Edits to a minibinder against a bacterial recombinase

A phenylalanine on a strand near the N-terminus of the target, a bacterial recombinase, marked one end of the site. Beside it lay two helices bearing leucines, glutamines and aspartates. The binder was an 84-residue miniprotein.

Target sequence: MTLPLRFRPEVVGDLQAGADWYDARRAGLGGEFLEECQAALDGIAKLPQQGTVQPDGLRSVRVRRFPYVIHFRIESSAIVVFAILFGGRDPSAWRDRV

Starting binder sequence: MEEEEEAIEELVSRNKDLFSGIYSERTKNSVAFLIYLPNGNPVIFIVKRDPKTGKPYLRALYLNASDEEAEEVIELLEEALREL

Computed backbone of the complex, before any changes:
């Protein structure tokens, strides 16, 4: 039994901003970014124990090809994704979403 | 993008047996949505304006690719946009 994915609402803006940024670099690149995000999210849903574990129990997985990181945690009833951001960002960029 | 956002929100409100947990965020030329299906699966999509035709179109940002219900929901949303 796999846990359902849940998203913090800010993730909507994360995906939109990333896709727009890459589309501005090359037509169609935002779509490729979204495909890799999709694959990473599907992987998290199938094997949520993967990824780098932080001391506070938060987890992260890198998106392929793109320097983005998906931040999530495992709760009893769901996998909560709270950020999809450029990997060089300071944790303060998503700390308030946890 | 106000007309498009209102059309989607109205469709969702009329079909609460198909949707829950709607969230939206509007920019100048787009509006993005997060909805949850009855099976609990999320769908994230954006409605944008085609710069060549001026007509709205839908782009999925996330959906479970094996979820037939998500595909049906996307088609319903696209039809609502075509009626504008």
């Amino acid at each position: 039994m796999t846990l359902p994915l849940r998203f913090r609402p800010e993730v909507v803006g994360d995906l939109q901003a990333g896709a727009d940024w890459y589309d501005a670099r090359r037509a169609g690149l935002g779509g490729e970014f979204l495909e890799e995000c999709q694959a990473a999210l599907d992987g998290i849903a199938k094997l949520p124990q993967q990824g780098t574990v932080q001391p506070d129990g938060l987890r992260s997985v890198r998106v392929r090809r793109f320097p983005y990181v998906i931040h999530f945690r495992i709760e009893s009833s769901a996998i909560v994704v709270f950020a999809i951001l450029f990997g060089g960002r300071d944790p303060s960029a998503w700390r308030d979403r946890v | 993008m106000e007309e498009e956002e209102e059309a989607i929100e109205e469709l969702v409100s009329r079909n609460k047996d198909l949707f829950s947990g709607i969230y939206s965020e509007r920019t100048k030329n787009s509006v993005a949505f997060l909805i949850y299906l009855p099976n609990g699966n999320p769908v994230i999509f954006i409605v944008k304006r085609d710069p060549k035709t001026g007509k709205p179109y839908l782009r999925a940002l996330y959906l479970n690719a094996s979820d037939e219900e998500a595909e049906e929901v996307i088609e319903l949303l696209e039809e609502a946009l075509r009626e504008l």

All structures here were computed, and each verdict came from a prediction about the interface, not from a measured affinity.

In the starting model, binder Leu34, Pro42, Ile44 and Tyr62 gathered around target Phe7, and binder Tyr23 lay against target Pro9 and Val12. Binder Ser30 hydrogen-bonded to target Gln16, while binder Lys48 and Arg59 formed salt bridges with target Asp20 and Asp23, respectively. Each candidate was made by editing the reference, the best binder up to that point, and was compared with it.

Candidate 1. Leu63Phe outperformed the starting design in silico. On the binder's fourth strand, Leu63 had contributed a backbone hydrogen bond to target Gln38, whereas the new ring nestled against target Leu5, Phe7 and Leu41. A broad aromatic side chain probably covered this hydrophobic patch better than leucine could. Elsewhere, binder Glu25 and Ser30 gained backbone hydrogen bonds to target Gln16, and Ser30 also bonded to target Asp20, while binder Ile44, Leu61 and Tyr62 gave up some nonpolar contact. This candidate became the reference.

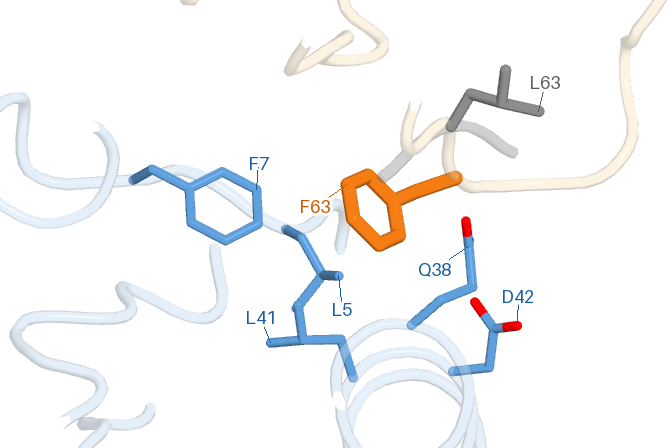
Leu63Phe near target Leu5, Phe7, Gln38, Leu41 and Asp42, with the old binder overlaid on the new pose, the old side chain in gray, the new one in orange and target residues in blue. The close-ups each come from a single predicted structure, whose polar contacts are dashed; the discussion ignores those that don't recur across predictions.

Candidate 2. Asn39Ser was predicted to be neutral. Neither asparagine nor serine made lasting contact with the target from this binder loop, so exchanging one small polar side chain for another had little to alter. The reference was unchanged.

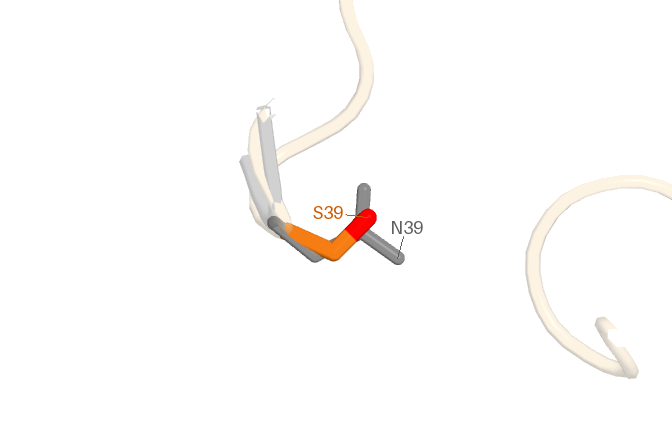
Asn39Ser, with no target residue near enough to be drawn.

Candidate 3. With Arg26Tyr, predicted binding was weaker. On the binder's first strand, both arginine and tyrosine only grazed target Gln16, and the contacts did not explain the decline. The edit was dropped.

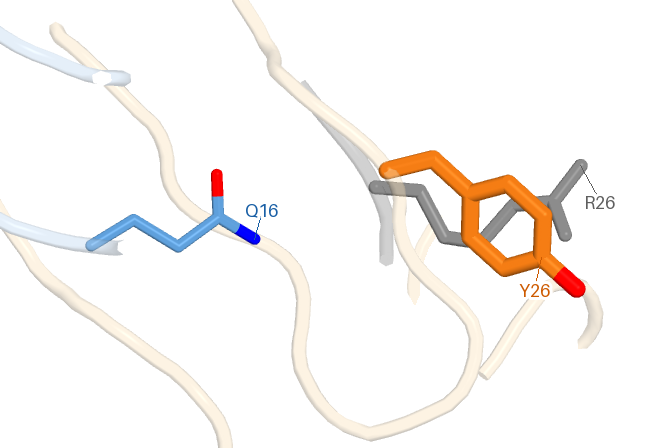
Arg26Tyr beside target Gln16.

Candidate 4. Ile46Thr left predicted binding about the same. Ile46, on the binder's third strand, had rested against target Leu15 and Leu34; the smaller, more polar threonine met target Gln16 instead, and the binder settled into a different position. The hydrogen bonds gained in candidate 1 disappeared, but binder Ile44 reached target Val12, and binder Leu61 reached target Leu15 and Gln16. These gains may have offset the losses. The reference kept isoleucine.

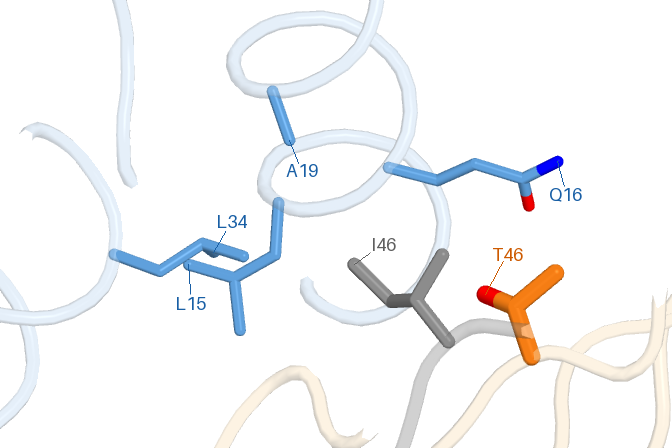
Ile46Thr among target Leu15, Gln16, Ala19 and Leu34.

Candidate 5. Ala32Leu was predicted to be strongly deleterious. Ala32, on the binder's second strand, had touched target Gln16, and leucine extended that contact to target Val12 and Leu15. Binder Arg59 also gained a salt bridge to target Glu35. However, binder Ile46 lost target Leu15, and binder Ser30 lost its hydrogen bond to target Asp20. The helix probably passed too close here for a larger side chain to fit without disturbing its neighbors. Alanine stayed.

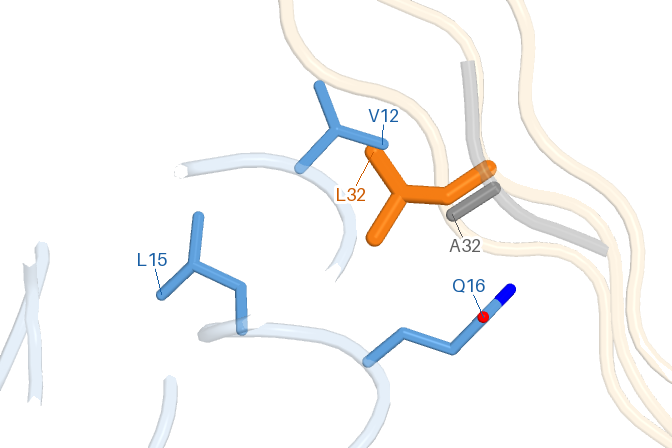
Ala32Leu facing target Val12, Leu15 and Gln16.

Candidate 6. Leu34Glu underperformed the reference in silico. Binder Leu34, on the second strand, had lain against target Phe7 and Val12, and glutamate kept only Val12. Binder Tyr23 also lost target Pro9, and binder Tyr36 lost its hydrogen bond to the backbone of target Phe7. Burying a carboxylate among nonpolar groups is costly, which likely accounted for the result. The edit was not kept.

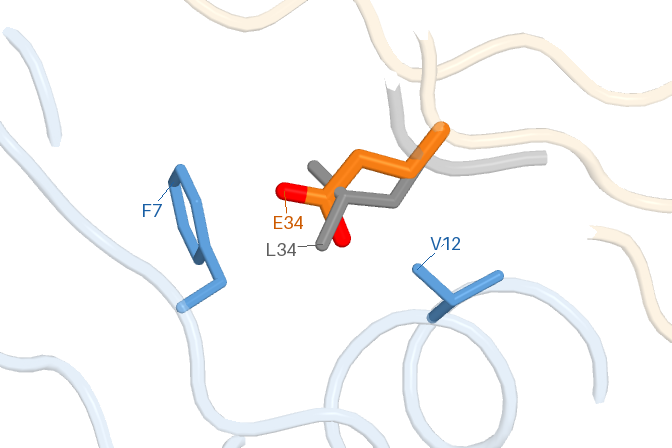
Binder edit Leu34Glu next to target Phe7 and Val12.

Candidate 7. Ser30Asn/Ile46Val was predicted to impair binding. Binder Ser30, in a loop, had hydrogen-bonded to target Gln16 and Asp20, but asparagine merely brushed them. Valine at binder position 46 gave up target Leu15 and Leu34 and scarcely reached Gln16. The binder moved, with the same gains at Ile44 and Leu61 as in candidate 4, while its Glu25 and Ala32 lost their contacts with target Gln16. Since candidate 4 had tolerated both a smaller residue 46 and the loss of some Ser30 bonds, asparagine was a plausible cause, but neither edit was tested alone. Both were discarded.

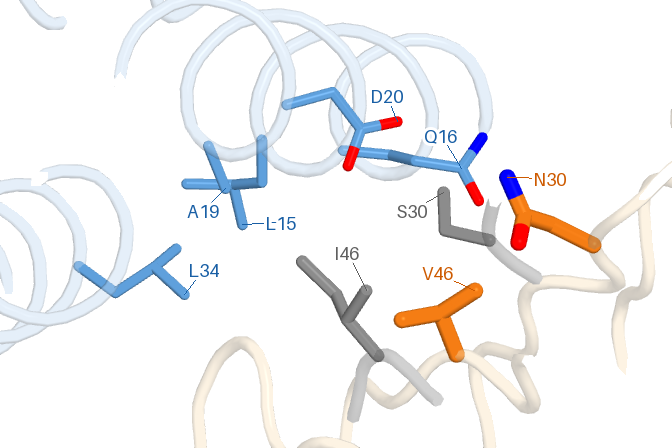
Ser30Asn/Ile46Val with target Leu15, Gln16, Ala19, Asp20 and Leu34.

Candidate 8. For Ala32Met/Phe63Val, the model predicted weaker binding. Methionine spread from target Gln16 to Val12, Leu15 and Leu34, and, as in candidate 5, binder Ile46 lost target Leu15. The salt bridge from binder Lys48 to target Asp20 also broke. Valine at binder position 63 made no persistent contact, although binder Tyr62 took over target Leu5 and Phe7. Crowding at position 32 and removal of the ring could each have contributed, and the pair was not adopted.

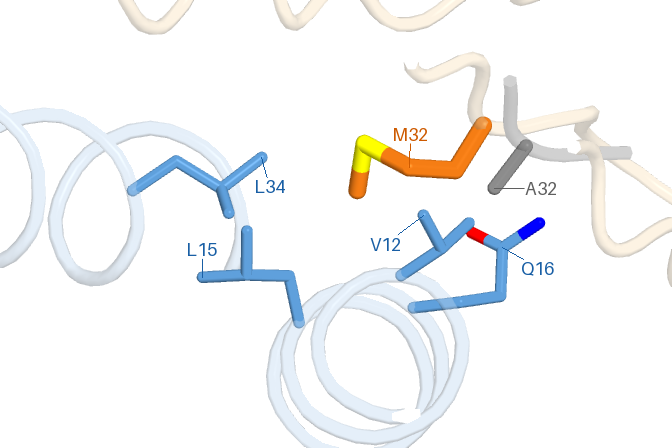
Ala32Met against target Val12, Leu15, Gln16 and Leu34.

Candidate 9. Glu25Phe fell short of the reference in silico. This residue on the binder's first strand kept its backbone hydrogen bond to target Gln16, and the ring added contact with target Gly13 and Gln16. Meanwhile, binder Tyr23 lost target Val12. A bulky nonpolar group may have suited this partly polar surface poorly and displaced the nearby tyrosine. The reference stood.

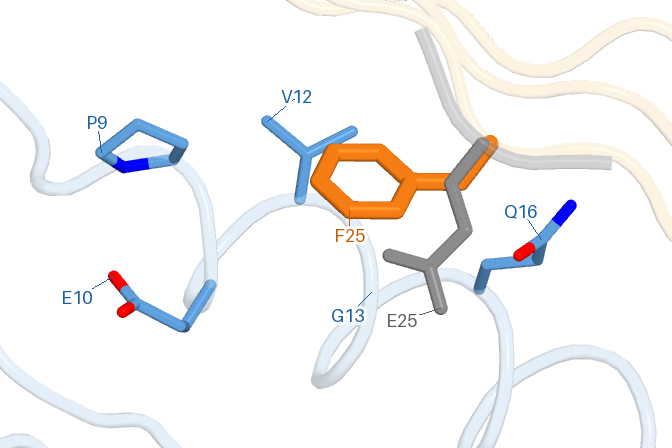
Glu25Phe alongside target Pro9, Glu10, Val12, Gly13 and Gln16.

Candidate 10. Val43Ala made no appreciable difference to predicted binding. Although its third-strand neighbors Pro42 and Ile44 belonged to the interface, binder residue 43 did not engage the target in either form. Side chains alternate between the faces of a strand, so this one probably pointed away. Binder Lys48 lost a contact with target Asp23 at no evident cost, and valine was retained.

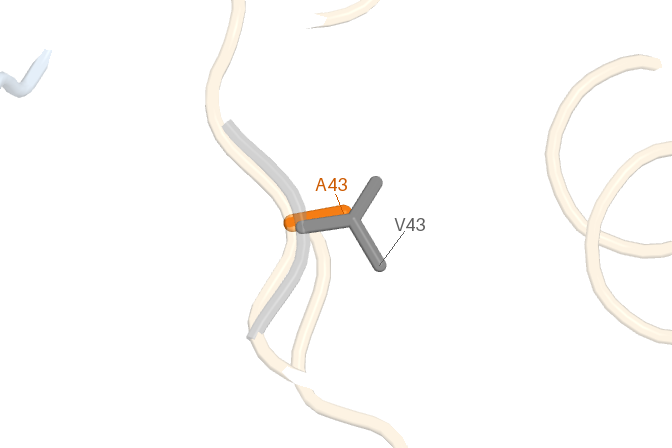
Val43Ala, which had no target residue close enough to show.

Candidate 11. Leu34Phe was predicted to impair binding severely. Whereas binder Leu34 had fitted against target Phe7 and Val12, the phenylalanine variant could not be placed on the target with confidence, so its contacts could not be interpreted. Together with candidate 6, this suggested a space that needed a nonpolar side chain but had no room for a rigid ring. Leucine remained.

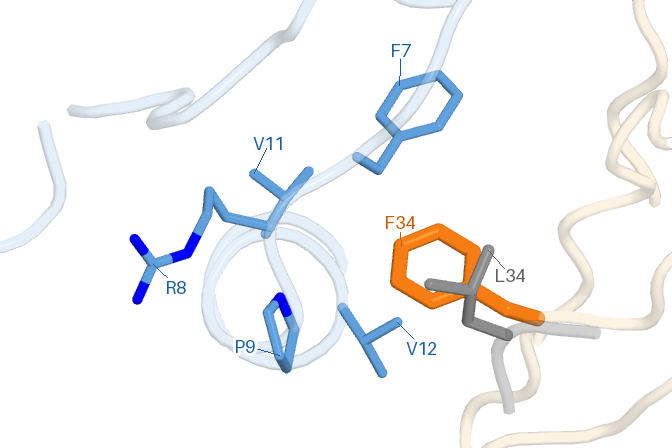
Binder edit Leu34Phe shown with target Phe7, Arg8, Pro9, Val11 and Val12.

Candidate 12. Leu61Ala performed on a par with the reference in silico. On the binder's fourth strand, leucine had touched target Leu34 and Gln38, and alanine kept only Leu34. Binder Tyr62 lost its backbone hydrogen bond to target Gln38 but came to lie against target Leu5, Phe7 and Gln38, perhaps compensating for that and for binder Ile46 losing target Leu15. A long side chain seemed dispensable here, but the edit was not carried forward.

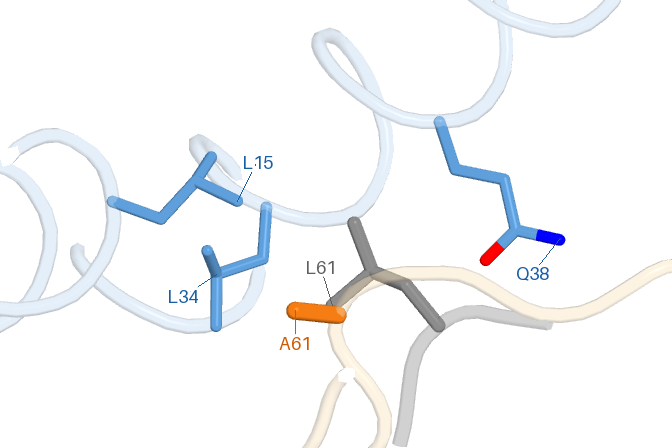
Leu61Ala near target Leu15, Leu34 and Gln38.

Candidate 13. With Pro42Trp, predicted binding was far weaker. Proline, on the binder's third strand, had sat against target Leu5 and Phe7. Tryptophan touched both and added a hydrogen bond to the backbone of Leu5, so the contacts alone did not account for the drop. The indole may have been too large, or proline may have been needed to shape the binder's backbone. The edit was rejected.

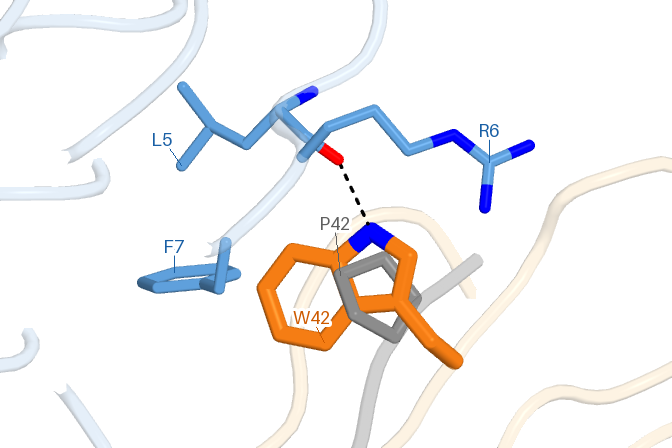
Pro42Trp beside target Leu5, Arg6 and Phe7.

Candidate 14. Tyr23Phe/Glu25Ile was predicted to be deleterious. On the binder's first strand, Phe23 kept target Val12 but lost Pro9, and Ile25 traded the backbone hydrogen bond to target Gln16 for contact with target Val12, Leu15, Gln16 and Leu34. The binder was repositioned, with its Arg26 backbone bonding to target Gln16 and its Thr27 reaching target Gly30 and Gly31. Binder Ser30 lost its hydrogen bonds to target Gln16 and Asp20. Isoleucine may have drawn the strand toward the hydrophobic surface at the expense of these bonds, though the edits could not be separated. Neither was kept.

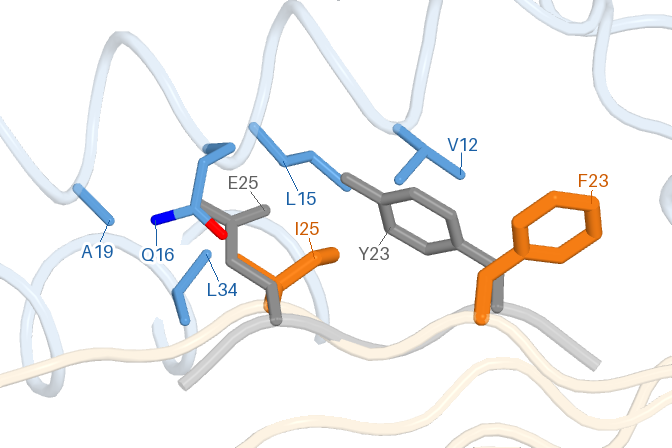
Tyr23Phe/Glu25Ile with target Val12, Leu15, Gln16, Ala19 and Leu34, the old binder superposed on the new pose.

Candidate 15. Glu25Gln/Thr27Ser was predicted to improve binding. Binder Gln25 kept the backbone hydrogen bond to target Gln16 and added a bond from its side chain; an amide can donate as well as accept, whereas a carboxylate only accepts. In the adjoining binder loop, Ser27 preserved threonine's hydrogen bond to target Asp20 but no longer leaned on Gln16. Binder Lys48 lost a contact with target Asp23. The new bond, or less negative charge near the target's aspartates, may have helped, but the gain could be assigned only to the pair. This candidate became the reference.

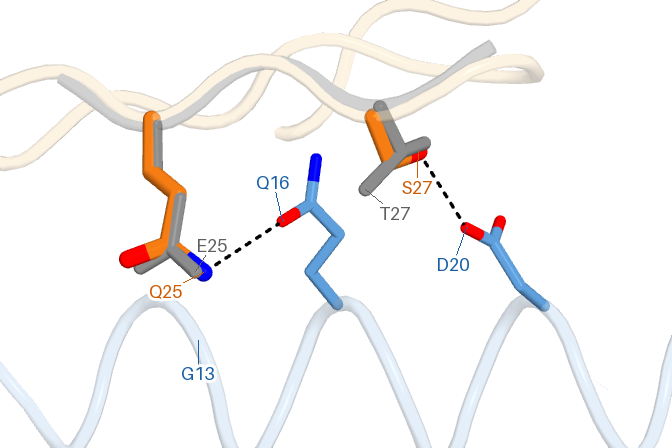
Glu25Gln/Thr27Ser by target Gly13, Gln16 and Asp20.

Candidate 16. Tyr62Phe was predicted to be beneficial. On the binder's fourth strand, both residues made the same backbone hydrogen bond to target Gln38, and neighboring binder Phe63 lost a contact with that glutamine. The contacts offered no clear explanation, although removing a hydroxyl with no target partner might have lowered the cost of shedding water. The edit was kept.

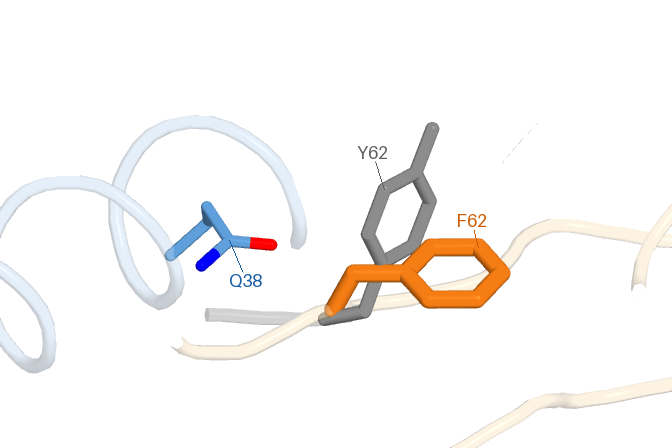
Tyr62Phe next to target Gln38.

Candidate 16 was the best design overall and carried Glu25Gln/Thr27Ser/Tyr62Phe/Leu63Phe. It far outperformed the starting design in silico, and its interface was predicted with confidence. The side-chain bond from binder Gln25 was absent from this last model, leaving that explanation for candidate 15 uncertain.

Final binder sequence: MEEEEEAIEELVSRNKDLFSGIYSQRSKNSVAFLIYLPNGNPVIFIVKRDPKTGKPYLRALFFNASDEEAEEVIELLEEALREL

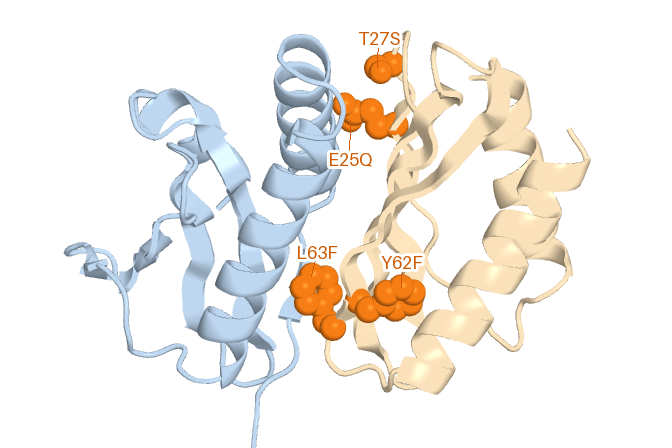
The whole final complex, with the target in pale blue, the binder in pale orange and side chains that differ from the start as orange spheres.

Against this target, the predictions favored a closely fitted nonpolar surface around target Phe7. Binder Phe63 covered target Leu5, Phe7 and Leu41, supported by compact Pro42 and by aliphatic Leu34 and Ile44, with binder Tyr23 over target Pro9 and Val12. At binder position 62, phenylalanine was preferred to tyrosine.

Around target Gln16, Asp20 and Asp23, the predictions favored polar partners: uncharged Gln25, Ser27 and Ser30 on the binder for hydrogen bonds, and Lys48 and Arg59 for salt bridges, although those last two were never varied. Binder positions 39, 43, 46 and 61 each tolerated a smaller residue without gain. The predictions argued against enlarging binder Ala32 or Pro42, placing a charge or a ring at position 34, putting a large hydrophobic residue at position 25, or replacing Arg26 with tyrosine. Several of those edits added contacts and still weakened predicted binding, so fit appeared to matter more than coverage.